Client: This site on a UspA domain-containing protein from Rhodobacterales asks a binder to satisfy the backbone hydrogen bonds of an exposed strand while accommodating both greasy and charged side chains nearby.

The target sequence is: MFEKITVGFDGSEASEKALRTACNLATTYGSELHISHTPKPETVAFAMGAVAGYHVATTMPSAEEVAEAAQKVLMQARTVAAEAGVAQPISHVGDGEPGRALVGHADEVGSDLIVTGRRGLGNLTAMVLGSTSQSVGHLAKCAHLTVA

The starting minibinder, of 65 residues, is: MMDLLLYLKDPNRPDPNYPDGYDVLAARAVRYEDGRIEVEEIQPPGDMTEEERKEMLEDLYDLIQ

A model of the two together, with the target as the first chain:
Amino acid sequence: MFEKITVGFDGSEASEKALRTACNLATTYGSELHISHTPKPETVAFAMGAVAGYHVATTMPSAEEVAEAAQKVLMQARTVAAEAGVAQPISHVGDGEPGRALVGHADEVGSDLIVTGRRGLGNLTAMVLGSTSQSVGHLAKCAHLTVA
Amino acid sequence: MMDLLLYLKDPNRPDPNYPDGYDVLAARAVRYEDGRIEVEEIQPPGDMTEEERKEMLEDLYDLIQ
């Protein structure tokens, strides 16, 4: 059924739930699992712990610093996948808008399922999607599973 | 609590907001903190057979356990 699965991961709790769900599917169906991460330079700059105002005014992270941050996130993702029974997922680093990058990779490798995390349905109207999940819903050509 | 929403493409049900294809929310599964599981068919693609819809719901149930 699901032969190739691509899951979006950004290190958040929601994306970790999505990744663990994707791993469960992959072990059940013997699927090839792809983990896609699209770093955001503004998020990397914030995480570098800049002194207020001074660092924000004078520096943005280099492409090299963004790539290093992406590798740390993917290392986290590989650790989660190993715990969940998937020893060798395929990594992808996207650029630009995460939902578009995720769908682009899924299309390129022929994925038949995309998995994303989202906010739970607690205080929101049912079926509300986050920005990445919403972009995937607009763009995807295959099945899409959201996890909260 | 765990909450799964499954979207499938239905090329036979056009949506003006998705010109190359559109998502329909085909099914939902929820596991509550007390362990109850609800699986619900919502709006599966119109070209799915009854057997395919049943398998979809069983797969979601097995996934959320």

Consultant: Every structure and outcome here is predicted by computation, and none comes from a binding measurement. The binder's first strand pairs with target His144, Thr146 and Ala148, while its helix lies against target Thr21, Asn24, Leu25 and Tyr29. Each step is compared with the baseline, the best design so far.

Client: Binder Asp62, in the helix, has no steady target partner. What does Asp62→Glu do?

Consultant: Computed binding is about level, so the baseline stays. The longer acid finds no lasting contact either.

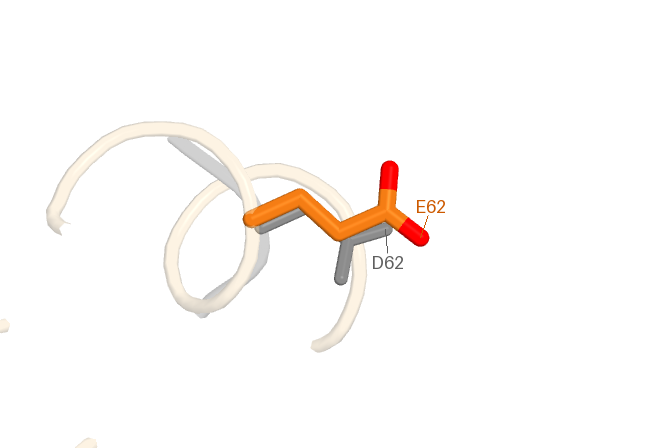
Binder Asp62→Glu, with the old side chain gray and the new one orange; target residues, blue in close-ups, are too distant to appear here. In every panel, a dashed line is a polar contact in that particular model; only those that persist from model to model count as bonds in the text.

Client: Helix residue Leu60 just brushes target Leu145. What about Leu60→Asn?

Consultant: Computed binding goes down sharply, and the binder cannot be placed with confidence. With so little target contact, leucine may matter mainly for the binder's own hydrophobic core.

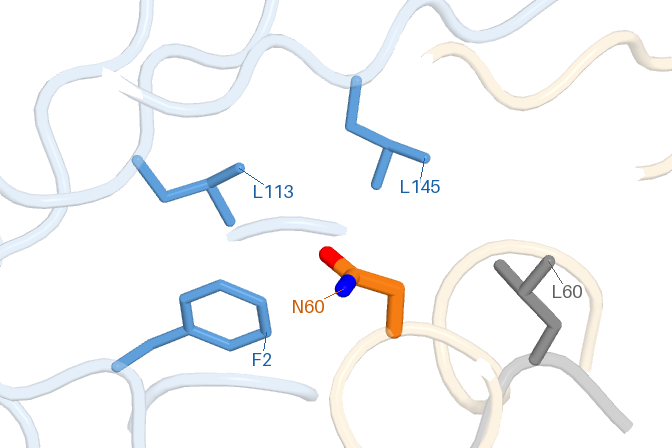
Binder Leu60→Asn, overlaid on the baseline pose, with target Phe2, Leu113 and Leu145.

Client: On the binder's first strand, Leu4 rests against target Val147. And Leu4→Thr?

Consultant: That sends computed binding down and leaves the pose uncertain. Smaller, more polar threonine probably covers the valine less well.

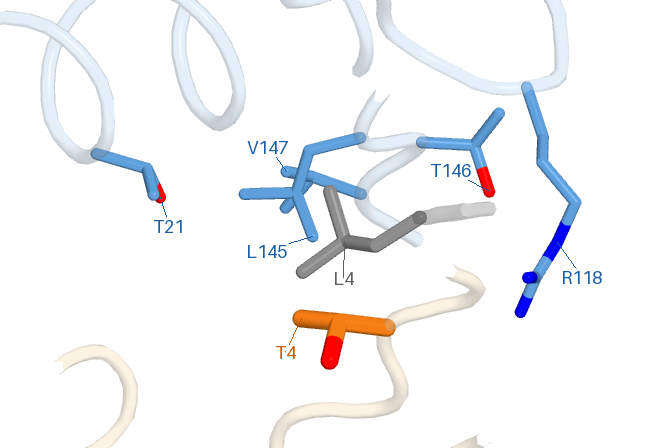
Binder Leu4→Thr, with target Thr21, Leu145 and Val147.

Client: Tyr18, in a binder loop, grazes target His138. How does Tyr18→Asp fare?

Consultant: Computed binding goes down, with no reliable docking. The ring may support the loop, but its faint contact doesn't explain the loss.

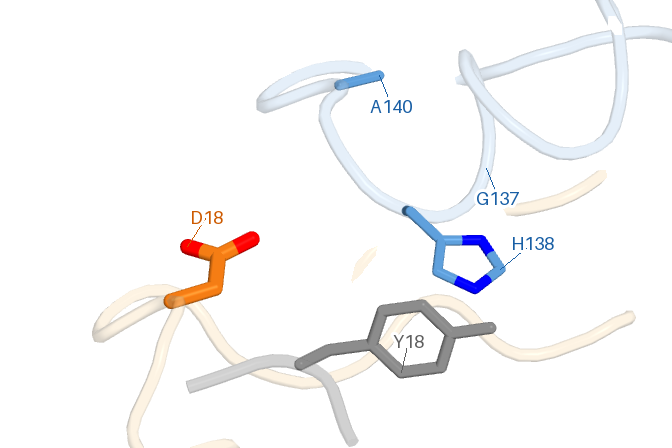
Binder Tyr18→Asp, overlaid on the baseline pose, with target Gly137, His138 and Ala140.

Client: Asp59, in the binder's helix, hydrogen-bonds to target Tyr29. What follows from Asp59→Trp?

Consultant: Computed binding goes up, and this becomes the baseline. Tryptophan trades that bond for packing against target Met1, Phe2 and Leu25, a nonpolar patch that likely suits a broad ring better than a charge. Binder Met2 and Tyr18 also pick up target Thr21 and Leu139, respectively.

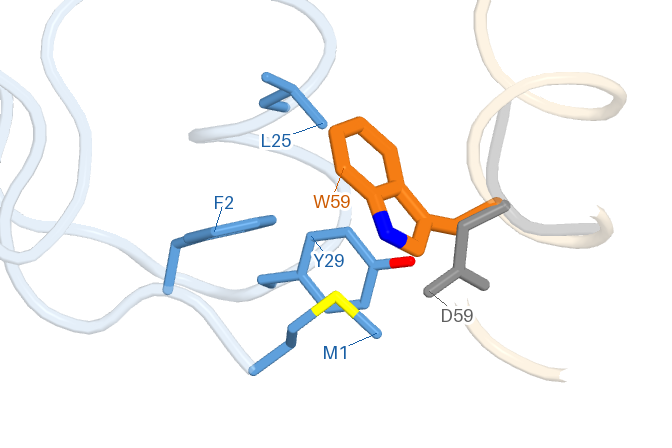
Binder Asp59→Trp, with target Met1, Phe2, Leu25 and Tyr29.

Client: On the first strand, binder Asp3 forms a salt bridge with target Arg118 and pairs with Ala148. Binder Lys9 bonds to target Ala140's backbone and leans on Lys141. What about Asp3→Glu with Lys9→Arg?

Consultant: Together they take computed binding down. Glu3 keeps the bridge and pairing, but the pose shifts, and Arg9 gives up lysine's contacts to skim target Val128, Leu129 and Cys142. Arginine may fit poorly, though neither substitution is isolated.

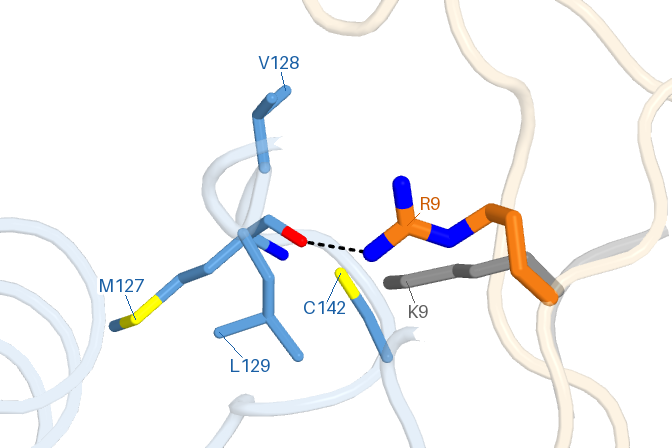
Binder Lys9→Arg, with the old binder overlaid on the new pose, near target Val128, Leu129 and Cys142.

Client: And Asp3→Gln alone, at that bridge to target Arg118?

Consultant: Computed binding goes down. Neutral glutamine still pairs with target Ala148 but loses both the salt bridge and a backbone hydrogen bond to Arg118, suggesting that the negative charge matters.

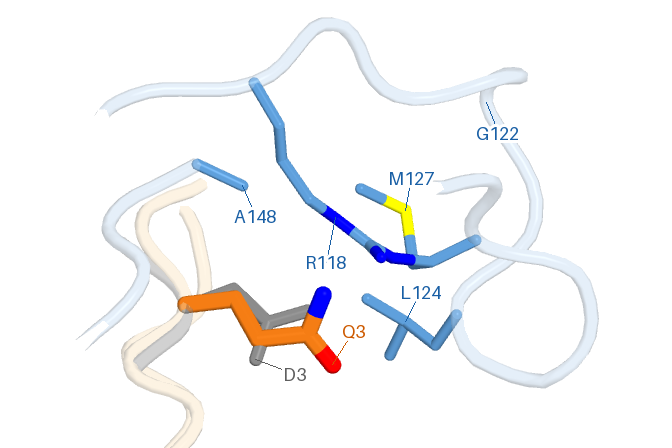
Binder Asp3→Gln, with target Arg118 and Ala148.

Client: Binder Tyr7, on the same strand, pairs with target His144 and lies against Thr146. What does Tyr7→Leu give?

Consultant: A steep drop in computed binding, and no dependable pose. Leucine could make the same backbone bonds, so the missing aromatic side chain is the likely cause.

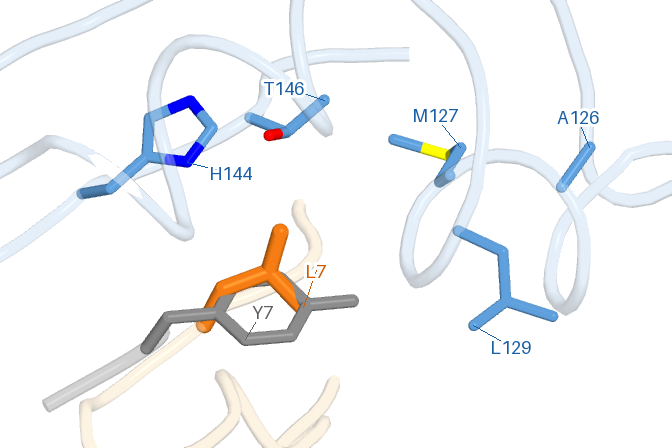
Binder Tyr7→Leu, with target Leu129, His144 and Thr146.

Client: The binder's own Leu25, on its second strand, currently lacks a steady contact, while its Trp59 covers target Met1, Phe2 and Leu25. How about Leu25→Val with Trp59→Glu?

Consultant: Computed binding goes down. Val25 reaches target Met127, but Glu59 only glances off target Met1 and Tyr29. Losing the ring plausibly explains it, although valine's share is unknown.

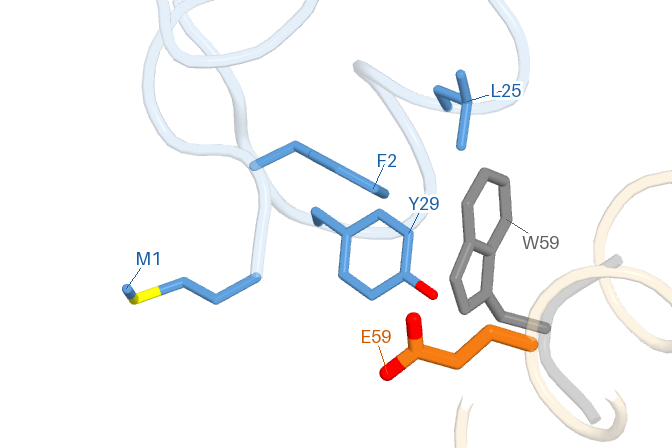
Binder Trp59→Glu, with target Met1, Phe2, Leu25 and Tyr29.

Client: Leu63, in the binder's helix, presses on target Thr21, Asn24 and Leu25. What happens with Leu63→Lys?

Consultant: Computed binding goes far down, and the placement becomes unreliable. A long, charged side chain is probably hard to bury against the target helix.

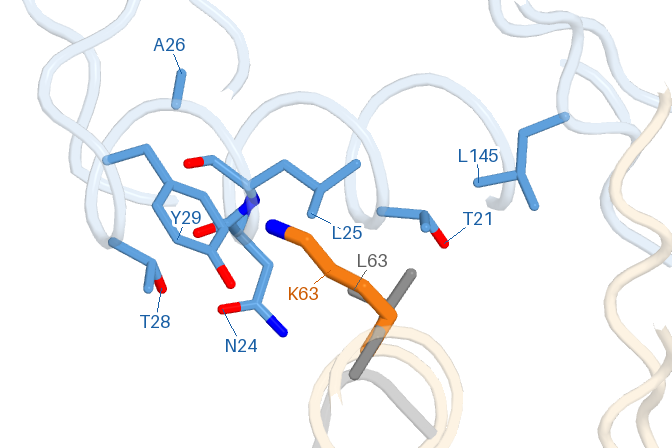
Binder Leu63→Lys, overlaid on the baseline pose, with target Thr21, Asn24 and Leu25.

Client: In the binder's strands, Leu6 touches target Leu145, and Asp23 touches target Gly137. What of Leu6→Glu with Asp23→Asn?

Consultant: The pair drives computed binding down heavily, with no trustworthy pose. A charge facing target Leu145 is a reasonable suspect, but the two effects can't be separated.

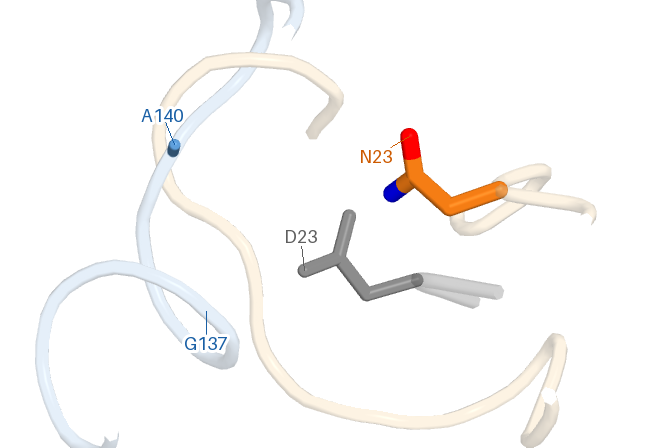
Binder Asp23→Asn, overlaid on the baseline pose, with target Gly137 and Ala140.

Client: Binder Leu8, on the first strand, sits against target Ala143. And Leu8→Gly?

Consultant: Computed binding goes down a long way, and the docking is uncertain. Glycine removes a nonpolar side chain and adds flexibility, which may loosen the strand.

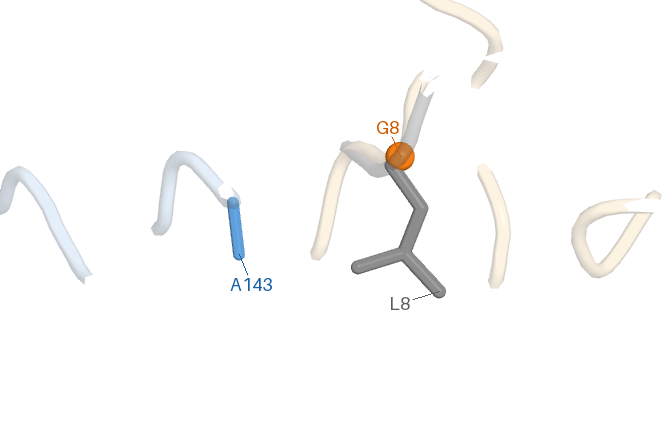
Binder Leu8→Gly, overlaid on the baseline pose, with target Ala143.

Client: Back at binder Leu63, against target Thr21, Asn24 and Leu25, what does Leu63→Ala do?

Consultant: Computed binding goes up greatly, so Ala63 joins Trp59 in the baseline. Alanine still touches target Leu25, and its backbone hydrogen-bonds to target Asn24. Binder Trp59 now also reaches target Tyr29, Leu113 and Leu145, though the contacts gained earlier by binder Met2 and Tyr18 lapse. A methyl group seemingly lets the helix settle closer than leucine or lysine allows.

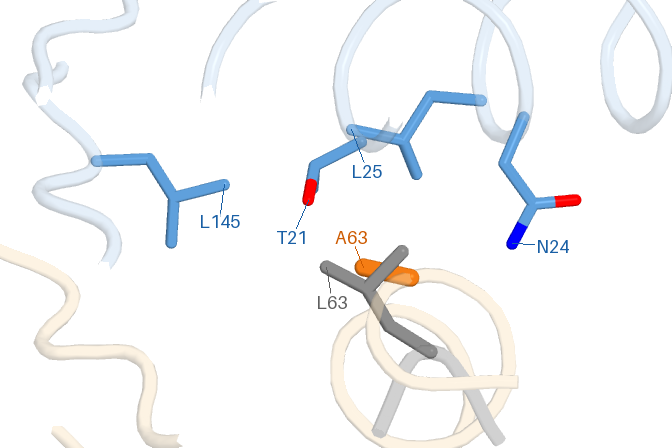
Binder Leu63→Ala, with target Thr21, Asn24, Leu25 and Leu145.

Client: Binder Leu4 now contacts target Thr21 and Val147, and binder Leu60 still brushes target Leu145. How do Leu4→Ile and Leu60→Tyr fare together?

Consultant: Computed binding goes down steeply. Ile4 exchanges target Thr21 for Leu145, Tyr60 hardly engages, and binder Trp59 loses target Leu113. Either isoleucine's branching or tyrosine's bulk might disturb the helix's seating.

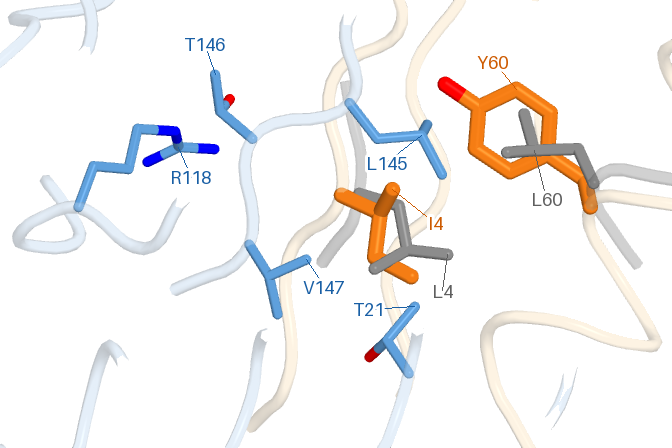
Binder Leu4→Ile and Leu60→Tyr, with target Thr21, Leu145 and Val147.

Client: In this baseline, binder Asp62 touches and hydrogen-bonds to target Tyr29, and its backbone bonds to target Asn24. What does Asp62→Glu do here?

Consultant: Computed binding is essentially unchanged, and aspartate stays. Glutamate keeps everything except the hydrogen bond to target Tyr29, so that bond appears dispensable.

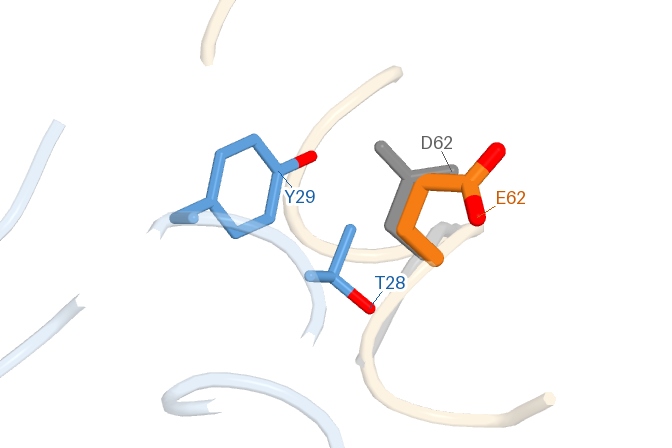
Binder Asp62→Glu, with target Thr28 and Tyr29.

Client: Binder Trp59 lies among target Phe2, Leu25, Tyr29, Leu113 and Leu145. What about Trp59→Asp, with Ala63 present?

Consultant: Computed binding goes down. Aspartate bonds to target Tyr29 and touches Met1 and Phe2, but loses Leu25, Leu113 and Leu145. With either leucine or alanine at binder position 63, covering this patch seems worth more than that hydrogen bond.

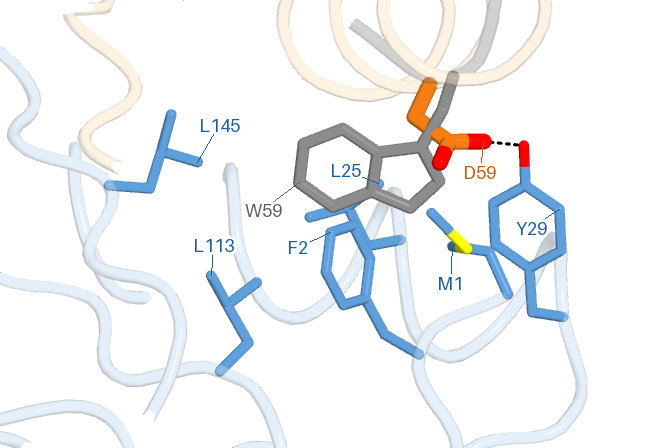
Binder Trp59→Asp, with target Phe2, Leu25, Tyr29, Leu113 and Leu145.

Client: Binder Asp3 bridges to target Arg118 and pairs with Ala148, while binder Asp23 rests on target Gly137. What comes of Asp3→Glu with Asp23→Pro?

Consultant: Computed binding goes up, and both substitutions enter the baseline. Glu3 keeps the bridge and pairing, Pro23 only grazes target Gly137, and binder Leu8 loses target Ala143. These contacts don't explain the gain. Proline might stiffen the binder, but this step cannot credit either substitution alone.

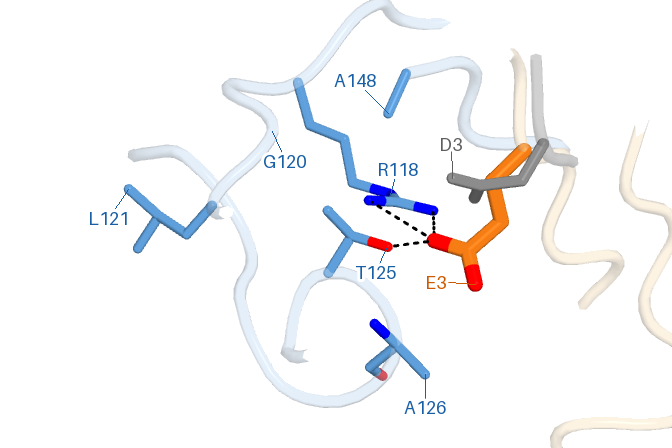
Binder Asp3→Glu, with target Arg118 and Ala148.

Client: Which design ranks best overall?

Consultant: The one carrying Asp3→Glu, Asp23→Pro, Asp59→Trp and Leu63→Ala. Its computed binding is far above the start's, and its interface is confidently predicted.

Its sequence is: MMELLLYLKDPNRPDPNYPDGYPVLAARAVRYEDGRIEVEEIQPPGDMTEEERKEMLEWLYDAIQ

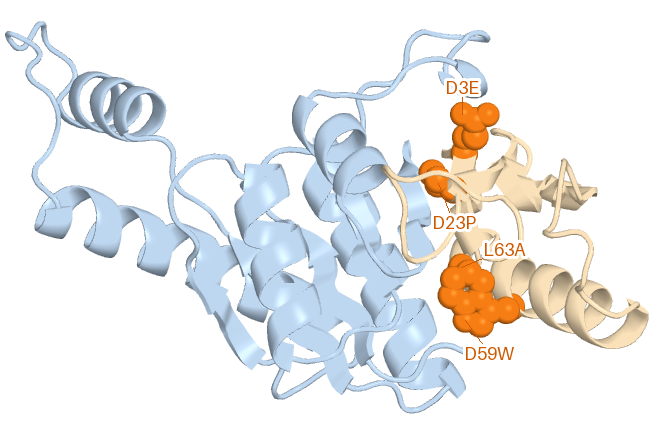
The final complex, with the target pale blue, the binder pale orange and side chains that differ from the start as orange spheres.

Client: So what does this target want from a binder?

Consultant: The predictions favor a strand paired with target His144, Thr146 and Ala148, with an acid at binder position 3 facing target Arg118. Along that binder strand they favor leucine at 4 and 8 and tyrosine at 7. Keeping Leu6 and Lys9 also looks sensible, though that evidence, like the case for Pro23, comes from paired substitutions.

On the binder's helix, they favor a large aromatic at 59 for the patch around target Phe2 and Leu25, with a small nonpolar residue one turn later at 63. Either acid serves at 62. They disfavor charge at 59 or 63, a neutral amide at 3, and trimming the strand's nonpolar side chains. They also favor keeping binder Leu60 and Tyr18, since even a residue with little target contact can be costly to replace.